User: The target is a carrier domain-containing protein from Gammaproteobacteria.

Target sequence: MTILMKVSEIIRDVLDEELDITMGTSASDAEDWDSLANIQIIDAIEKEFDINLSIKDIDVLNKAGNVGATIDLIRYRMTS

Starting nanobody, numbered sequentially rather than by an antibody scheme: QVQLVESGGGLVQAGGSLRLSCAASGFTSPNYDVAWYRQAPGKEREWVAAINVLSGKTKYADSVKGRFTISRDNAKNTVYLQMNSLKPEDTAVYYCYVLADDRYWGQGTQVTVSA

A model of the two together, with the target as the first chain:
Amino acid sequence: MTILMKVSEIIRDVLDEELDITMGTSASDAEDWDSLANIQIIDAIEKEFDINLSIKDIDVLNKAGNVGATIDLIRYRMTS
Amino acid sequence: QVQLVESGGGLVQAGGSLRLSCAASGFTSPNYDVAWYRQAPGKEREWVAAINVLSGKTKYADSVKGRFTISRDNAKNTVYLQMNSLKPEDTAVYYCYVLADDRYWGQGTQVTVSA
């Protein structure tokens, strides 16, 4: 299962929505992707990939703002 | 500076209730989220529930829905976790958590549920 597929499952599960998720998908594309959902998504990502995200990592995700950037960060932390 | 102080943990028999408190201070924005996590010995931390302190919107983990209620008291800057119908599986250290300009954790409070 690809990283994109795993991240997509996390997001759909947290949002409880059948959202089509691509590399370009961002929080602005979903009404229910608010700050509470984001806490859950970050927690689920850390567990799924056995990584620890710093506040700087989380800030990058919030500002760069799409699934592709999230996947790049996941890959970086998996090899760090 | 930001401080999170948990209290209210203890020993309780299965089926009992406890209320945890998270007193928050030092935040510059009135709009933030407070989450409760728990970690049992030898297990990974588990997200339990969260509340946005401004809107009052809540979310719960499936494992606690219907048994736990998160709430806040704006006058006291305190978030509560009311835990009912407690099970031995709820035994853990409970932490309050805020994701703001940094990741802030409280010191934790022990909850022990005996059979």

Advisor: All structures and binding effects described here are computed, not measured.

User: What happens with leucine in place of the nanobody's Ala35 in CDR1 and arginine in place of Tyr97 in CDR3? Both original residues only graze target Ile39.

Advisor: The mutant is predicted to bind far worse, so the starting design stays the parent. No reliable pose emerges, leaving neither mutation individually to blame.

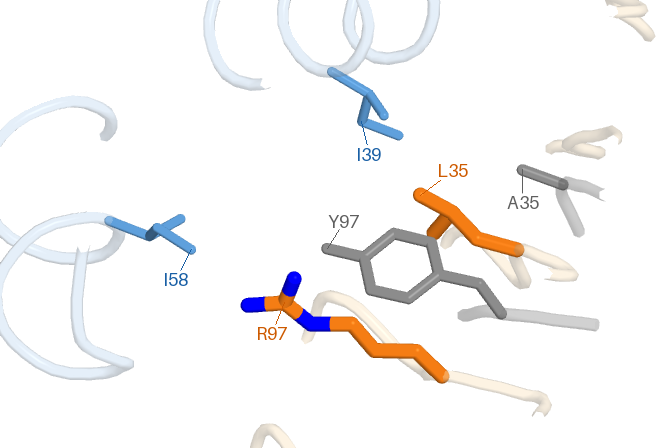
Leu35 and Arg97 with target Ile39 and Ile58; close-ups show old side chains in gray, new ones in orange and target residues in blue. Each close-up shows one of several predicted models, with close polar atoms joined by dashes; the description keeps to bonds found in a majority of the models.

User: And glycine for Ala50 in CDR2, with lysine for Arg103 in CDR3? Ala50 brushes target Leu36. Arg103 forms a salt bridge with target Glu46, hydrogen-bonds to the Leu53 backbone and packs against Ile58.

Advisor: Predicted binding is stronger, and this becomes the parent. Lys103 keeps both polar contacts without the packing, while Gly50 still brushes target Leu36. Binder Lys57 gains a salt bridge to target Asp32, which may help, though either mutation could be responsible.

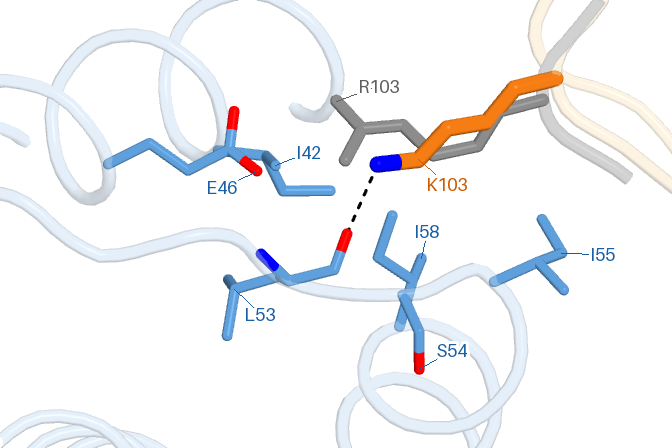
Lysine replacing Arg103, with target Glu46, Leu53 and Ile58.

User: What about lysine in place of Asp33 and tyrosine in place of Asp101? Asp33 hydrogen-bonds to target Ser35 and rests against Leu36 and Ile39; Asp101 skims target Ile55.

Advisor: The calculation strongly disfavors this pair and finds no dependable pose. A long, positive lysine probably cannot reproduce the short aspartate's hydrogen bond, though Tyr101 may contribute.

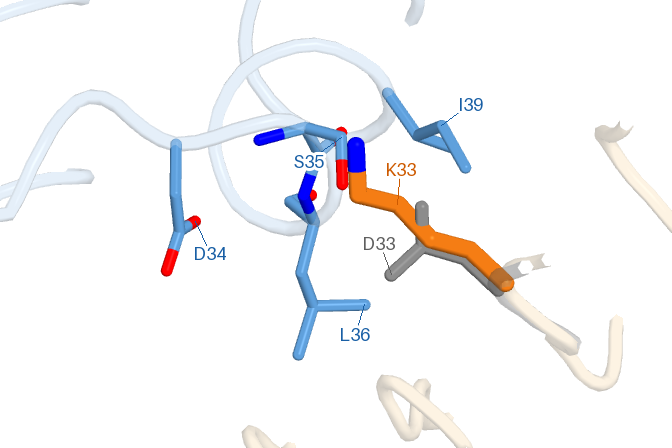
Lys33 laid onto the parent's pose, near target Ser35, Leu36 and Ile39.

User: Suppose arginine replaces Tyr97 and isoleucine replaces Leu99. Both parent residues now pack against target Ile39, and Leu99 also reaches Ile58.

Advisor: The predicted effect is strongly negative. The pose shifts: Arg97 merely grazes target Ile55, Ile99 holds only Ile39, and binder Tyr37 leaves target Asp43. In this parent, the arginine seems to give up packing without finding a charged partner.

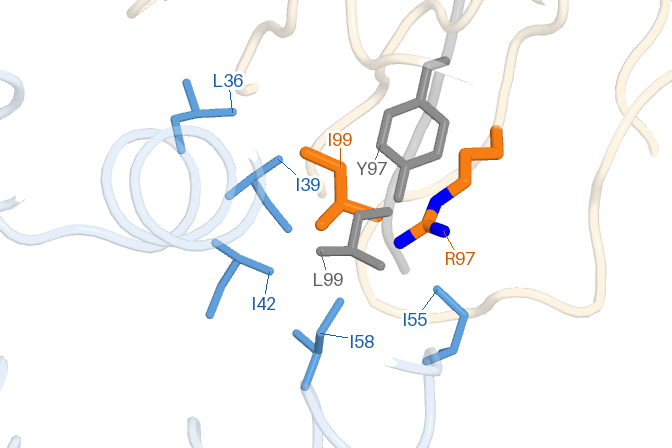
Ile99 and Arg97 with target Ile39, Ile55 and Ile58.

User: How about leucine for Ala35, asparagine for Ile51 and isoleucine for Leu99? Ala35 and Ile51 lie at the fringes of target Ile39 and Leu36, respectively, while Leu99 contacts Ile39 and Ile58.

Advisor: This mutant is predicted to bind better and takes over as parent. Leu35 packs against target Leu36 and Ile39, Asn51 stays peripheral, and Ile99 keeps only Ile39. Binder Asp33, Tyr37 and Asn52 gain hydrogen bonds to the target's Leu36 backbone, Asp43 and Asp34, respectively, although two salt bridges go. Leucine plausibly covers a hydrophobic patch that alanine leaves open, but its share is not isolated.

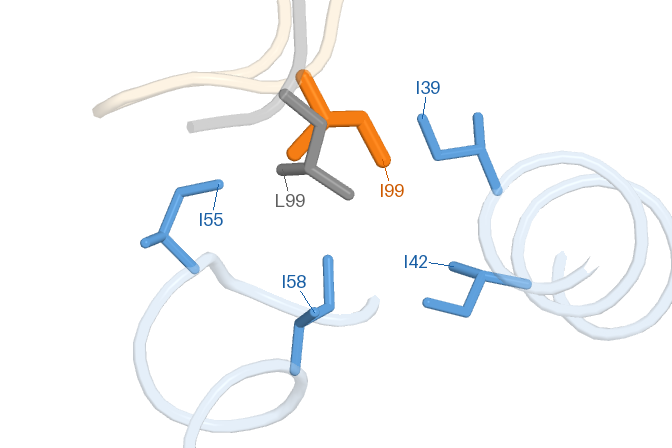
Isoleucine replacing Leu99, with target Ile39, Ile42 and Ile58.

User: What if leucine returns in place of Ile99 and arginine in place of Lys103? Ile99 sits on target Ile39; Lys103 bonds to the target's Glu46, Asn52 and Leu53 backbone.

Advisor: Predicted binding is weaker. Leu99 regains target Ile58, but Arg103 lacks the bond to target Asn52, and binder Asp33 loses its packing on target Leu36. Lysine's compact tip may suit this polar site better.

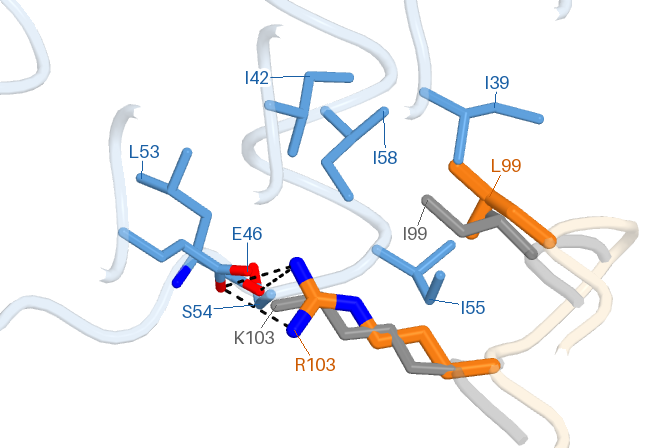
Arg103 and Leu99 with target Ile39, Glu46, Leu53 and Ile58.

User: And valine in place of Leu35, with leucine in place of Asp102? Leu35 covers target Leu36 and Ile39, while Asp102 hardly meets Ile55.

Advisor: These mutations are predicted to diminish binding sharply. Val35 retains only target Ile39, and Leu102 adds no real packing. Valine is probably too short to span both target residues.

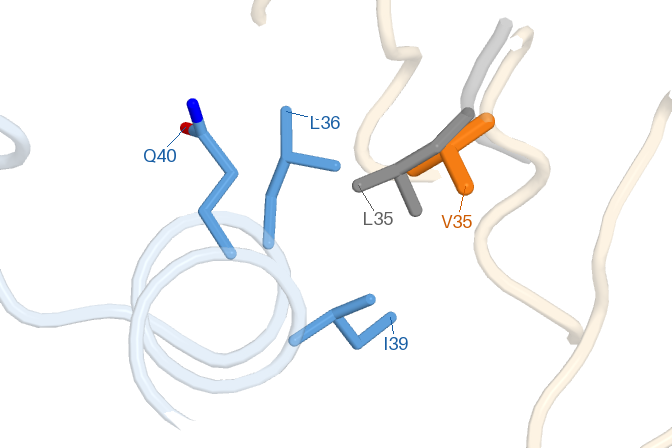
Valine replacing Leu35, with target Leu36, Ile39 and Gln40.

User: What does glycine for Asp33 do, alongside serine for Asp102? Asp33 hydrogen-bonds to target Ser35 and the Leu36 backbone; Asp102 is marginal to target Ile55.

Advisor: The mutant is predicted to bind much worse, with no trustworthy pose. Glycine has no side chain to accept those bonds, a likely cost, though Ser102 is not tested alone.

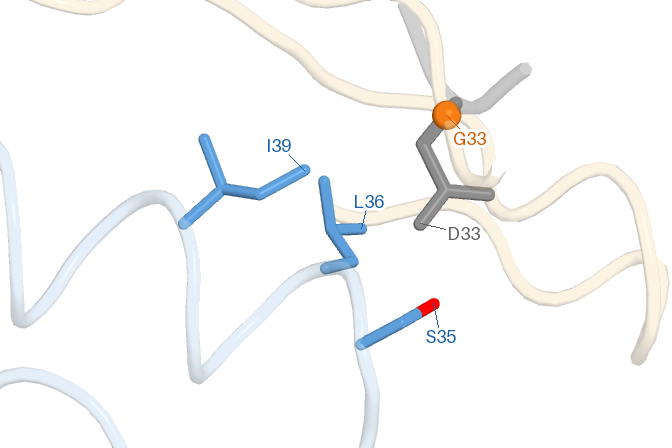
Glycine replacing Asp33, with target Ser35, Leu36 and Ile39.

User: Consider arginine in place of Tyr97, which packs against target Ile39, and glycine in place of Asp102, which skims Ile55.

Advisor: The calculation favors this mutant, making it the parent. Arg97 forms a salt bridge with target Asp43, taking over from binder Arg45, and Gly102 remains peripheral. Binder Glu44 pairs with target Lys47, and Ile99 reaches target Ile58. Since Arg97 also appears in two mutants predicted to bind poorly, it seems to depend on its surroundings; perhaps glycine lets CDR3 settle differently.

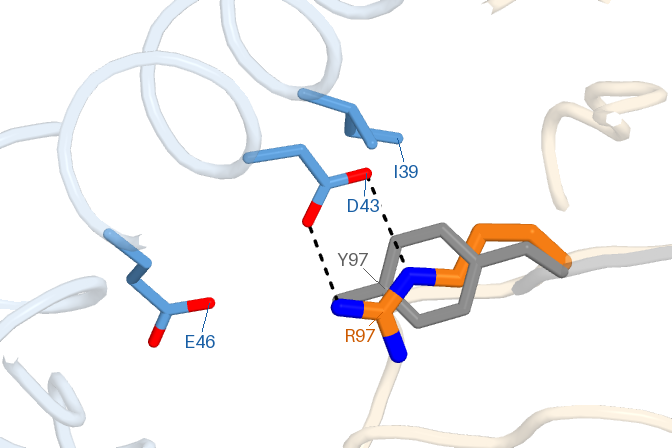
Arginine replacing Tyr97, with target Ile39, Asp43 and Glu46.

User: How do leucine for Gly50, arginine for Lys59 and leucine for Ile99 fare? Gly50 grazes target Leu36, and Ile99 packs on Ile39 and Ile58. Lys59 lies against target Leu36 and hydrogen-bonds to Gln40 and the Val14 backbone.

Advisor: Predicted binding is far weaker, and no convincing pose is found. Larger side chains at 50 and 59 may crowd the area around target Leu36.

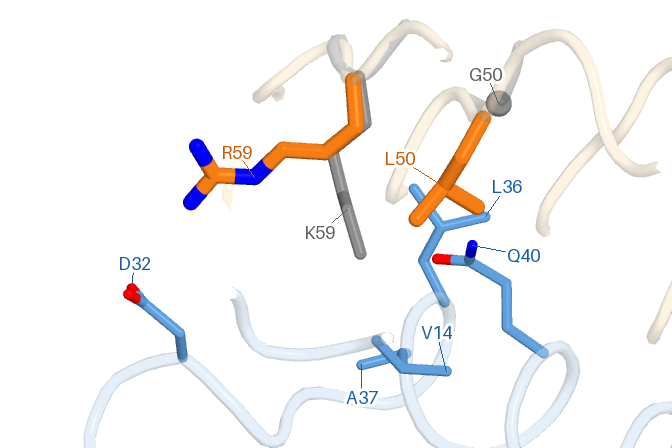
Arg59 and Leu50 laid onto the parent's pose, near target Val14, Leu36 and Gln40.

User: What about leucine for Val34, isoleucine for Gly50 and phenylalanine for Ile99? The first two scarcely contact target Leu36; Ile99 lies against Ile39 and Ile58.

Advisor: The predicted effect is large and negative. Phe99 keeps both contacts, and Leu34 makes no lasting one. Ile50 packs on target Leu36, but binder Asp33 and Leu35 lose their hold on that residue, suggesting that added bulk displaces more useful contacts.

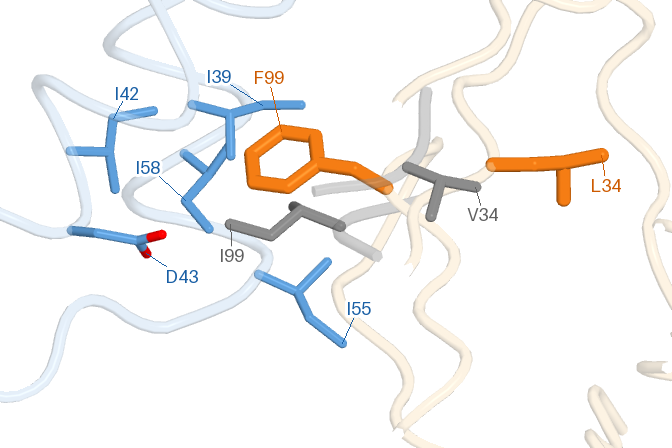
Phe99 and Leu34 with target Ile39, Ile42 and Ile58.

User: And arginine for Asn52, asparagine for Arg97 and glycine for Ile99? Binder Asn52 hydrogen-bonds to target Asp34 and Ser35 and touches Leu36. Arg97 pairs with target Asp43, and Ile99 covers Ile39 and Ile58.

Advisor: This combination is heavily disfavored by the calculation, with no reliable pose. Altering hydrogen bonds, a salt bridge and hydrophobic packing together probably costs too much.

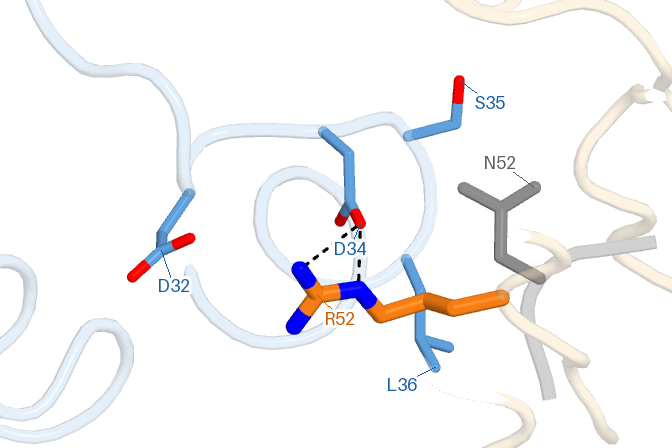
Arginine replacing binder Asn52, with target Asp34, Ser35 and Leu36.

User: Suppose isoleucine replaces Asn51 and arginine replaces Lys103. Asn51 brushes target Leu36; Lys103 has its three polar partners and now packs against target Ile55 and Ile58.

Advisor: The mutant is predicted to bind far worse. The local contacts do not explain it, since both new residues match the old ones' partners. The cause may be indirect: binder Asp33 loses its bond to the target's Leu36 backbone, and Leu35 its packing on that residue.

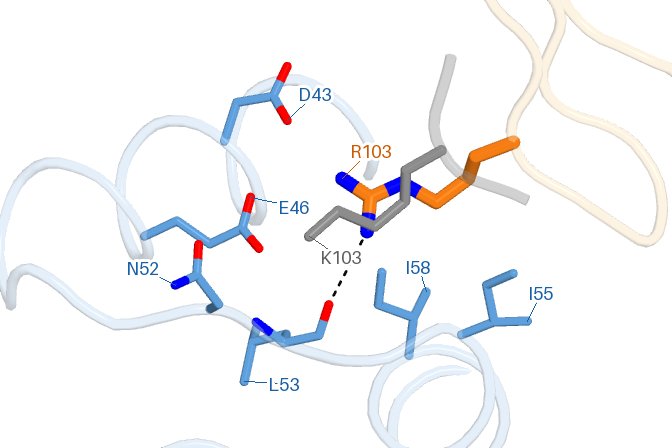
Arginine replacing Lys103, with target Glu46, Asn52, Leu53, Ile55 and Ile58.

User: What happens with arginine in place of Tyr32, which has no stable target contact, and glutamate in place of Asp101, which skims target Ile55?

Advisor: Predicted binding is essentially unchanged, and the parent stays. Neither new residue engages the target further, which probably explains the tolerance.

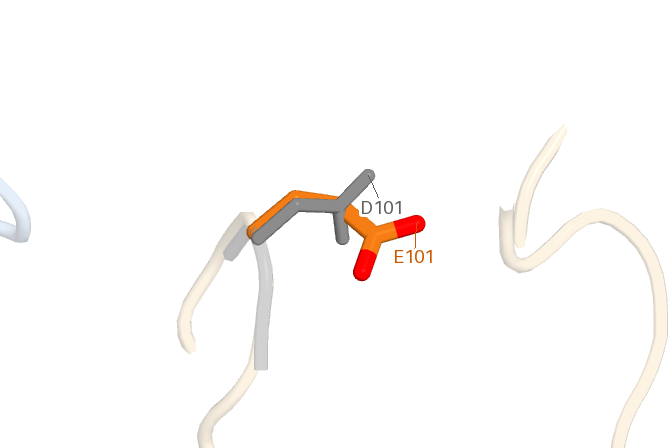
Glutamate replacing Asp101, with no target residue close enough to draw.

User: How about valine for Leu35, isoleucine for Lys57 and alanine for Gly102? Leu35 now spans target Leu36, Ile39 and Gln40, Lys57 pairs with Asp32, and Gly102 grazes Ile55.

Advisor: They are predicted to diminish binding greatly, leaving no credible pose. Valine again shortens the reach at 35, and isoleucine cannot form a salt bridge; both may matter.

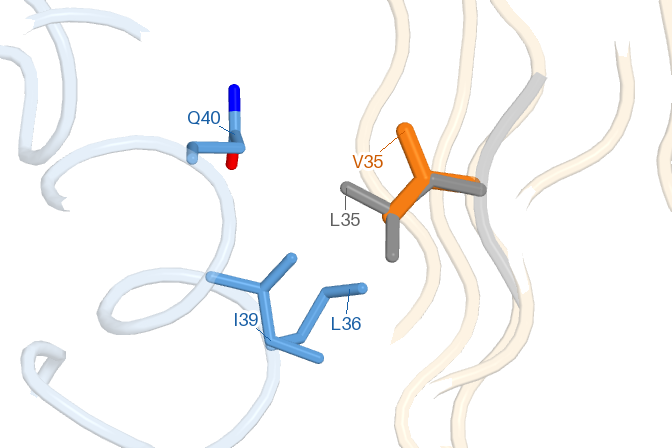
Val35 laid onto the parent's pose, near target Leu36, Ile39 and Gln40.

User: And aspartate for Leu35, with glutamine for both Asn52 and Arg97? These binder residues hold, respectively, the target's Leu36 and Ile39 patch, Asp34 and Ser35, and Asp43.

Advisor: The calculation strongly disfavors the mutant and settles on no pose. Likely costs include a charge facing hydrophobic residues and the missing salt bridge at 97.

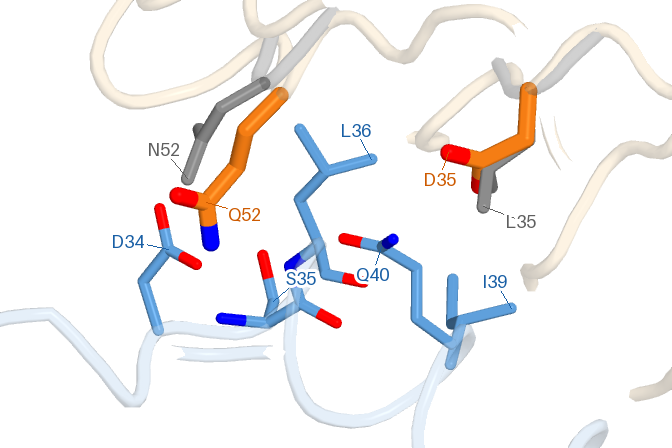
Gln52 and Asp35 laid onto the parent's pose, near target Asp34, Ser35, Leu36 and Ile39.

User: What about arginine in place of Leu35 and glutamate in place of Gly50? Leu35 packs on target Leu36, Ile39 and Gln40, while Gly50 just reaches Leu36.

Advisor: Predicted binding is much weaker, without a dependable pose. Both mutations put charges beside target Leu36, where burying them is probably expensive.

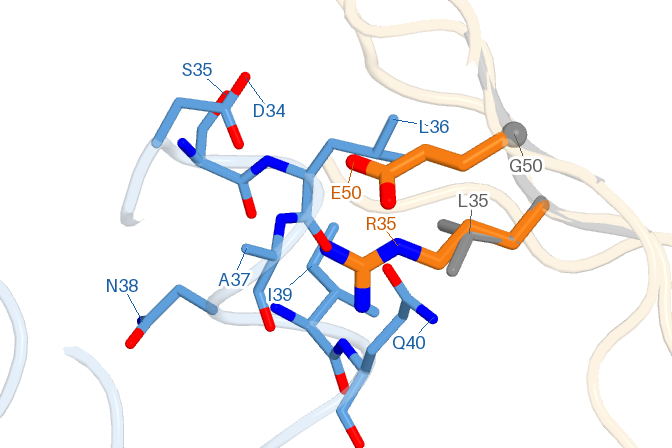
Arg35 and Glu50 laid onto the parent's pose, near target Leu36, Ile39 and Gln40.

User: And glutamine for Asp33, with threonine for Lys59? Asp33 bonds to target Ser35 and the Leu36 backbone, Lys59 to target Gln40 and the Val14 backbone.

Advisor: The predicted effect is strongly negative, and no pose is reliable. Threonine is probably too short for lysine's partners, and glutamine changes both length and charge at 33.

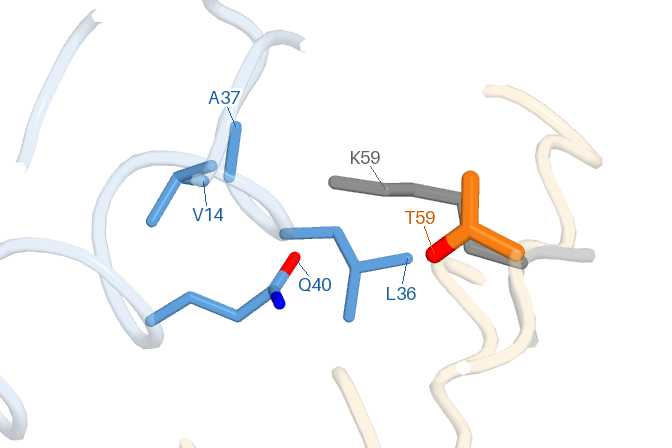
Threonine replacing Lys59, with target Val14, Leu36 and Gln40.

User: Which design is best overall, and what does this target want?

Advisor: The best carries Leu35, Gly50, Asn51, Arg97, Ile99, Gly102 and Lys103. It is predicted to bind far better than the starting nanobody, with a confidently modelled interface.

Its sequence: QVQLVESGGGLVQAGGSLRLSCAASGFTSPNYDVLWYRQAPGKEREWVAGNNVLSGKTKYADSVKGRFTISRDNAKNTVYLQMNSLKPEDTAVYYCRVIADGKYWGQGTQVTVSA

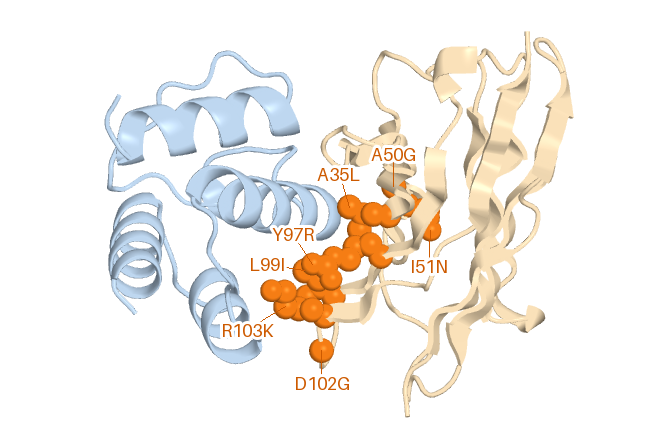
The final complex, with the target pale blue, the binder pale orange and side chains that differ from the start as orange spheres.

The predictions favor aliphatic side chains over the target's hydrophobic helical surface: binder Leu35 on target Leu36 and Ile39, and binder Ile99 on target Ile39 and Ile58. Around these they favor short polar groups, with binder Asp33 and Asn52 bonding around target Ser35, and long positive ones: binder Lys57, Arg97 and Lys103 meet target Asp32, Asp43 and Glu46, while Lys59 reaches target Gln40 and the Val14 backbone. Framework Tyr37, Glu44 and Trp47 add contacts with target Asp43, Lys47 and Gln40, respectively.

Because the mutations come in groups, individual preferences remain inferences. Binder positions 32 and 101 appear tolerant, and Arg97 is favored only in a design that also has Gly102. The predictions argue against valine or a charge at 35, bulk at 50, arginine at 103, and replacing Asp33, Asn52 or Lys59.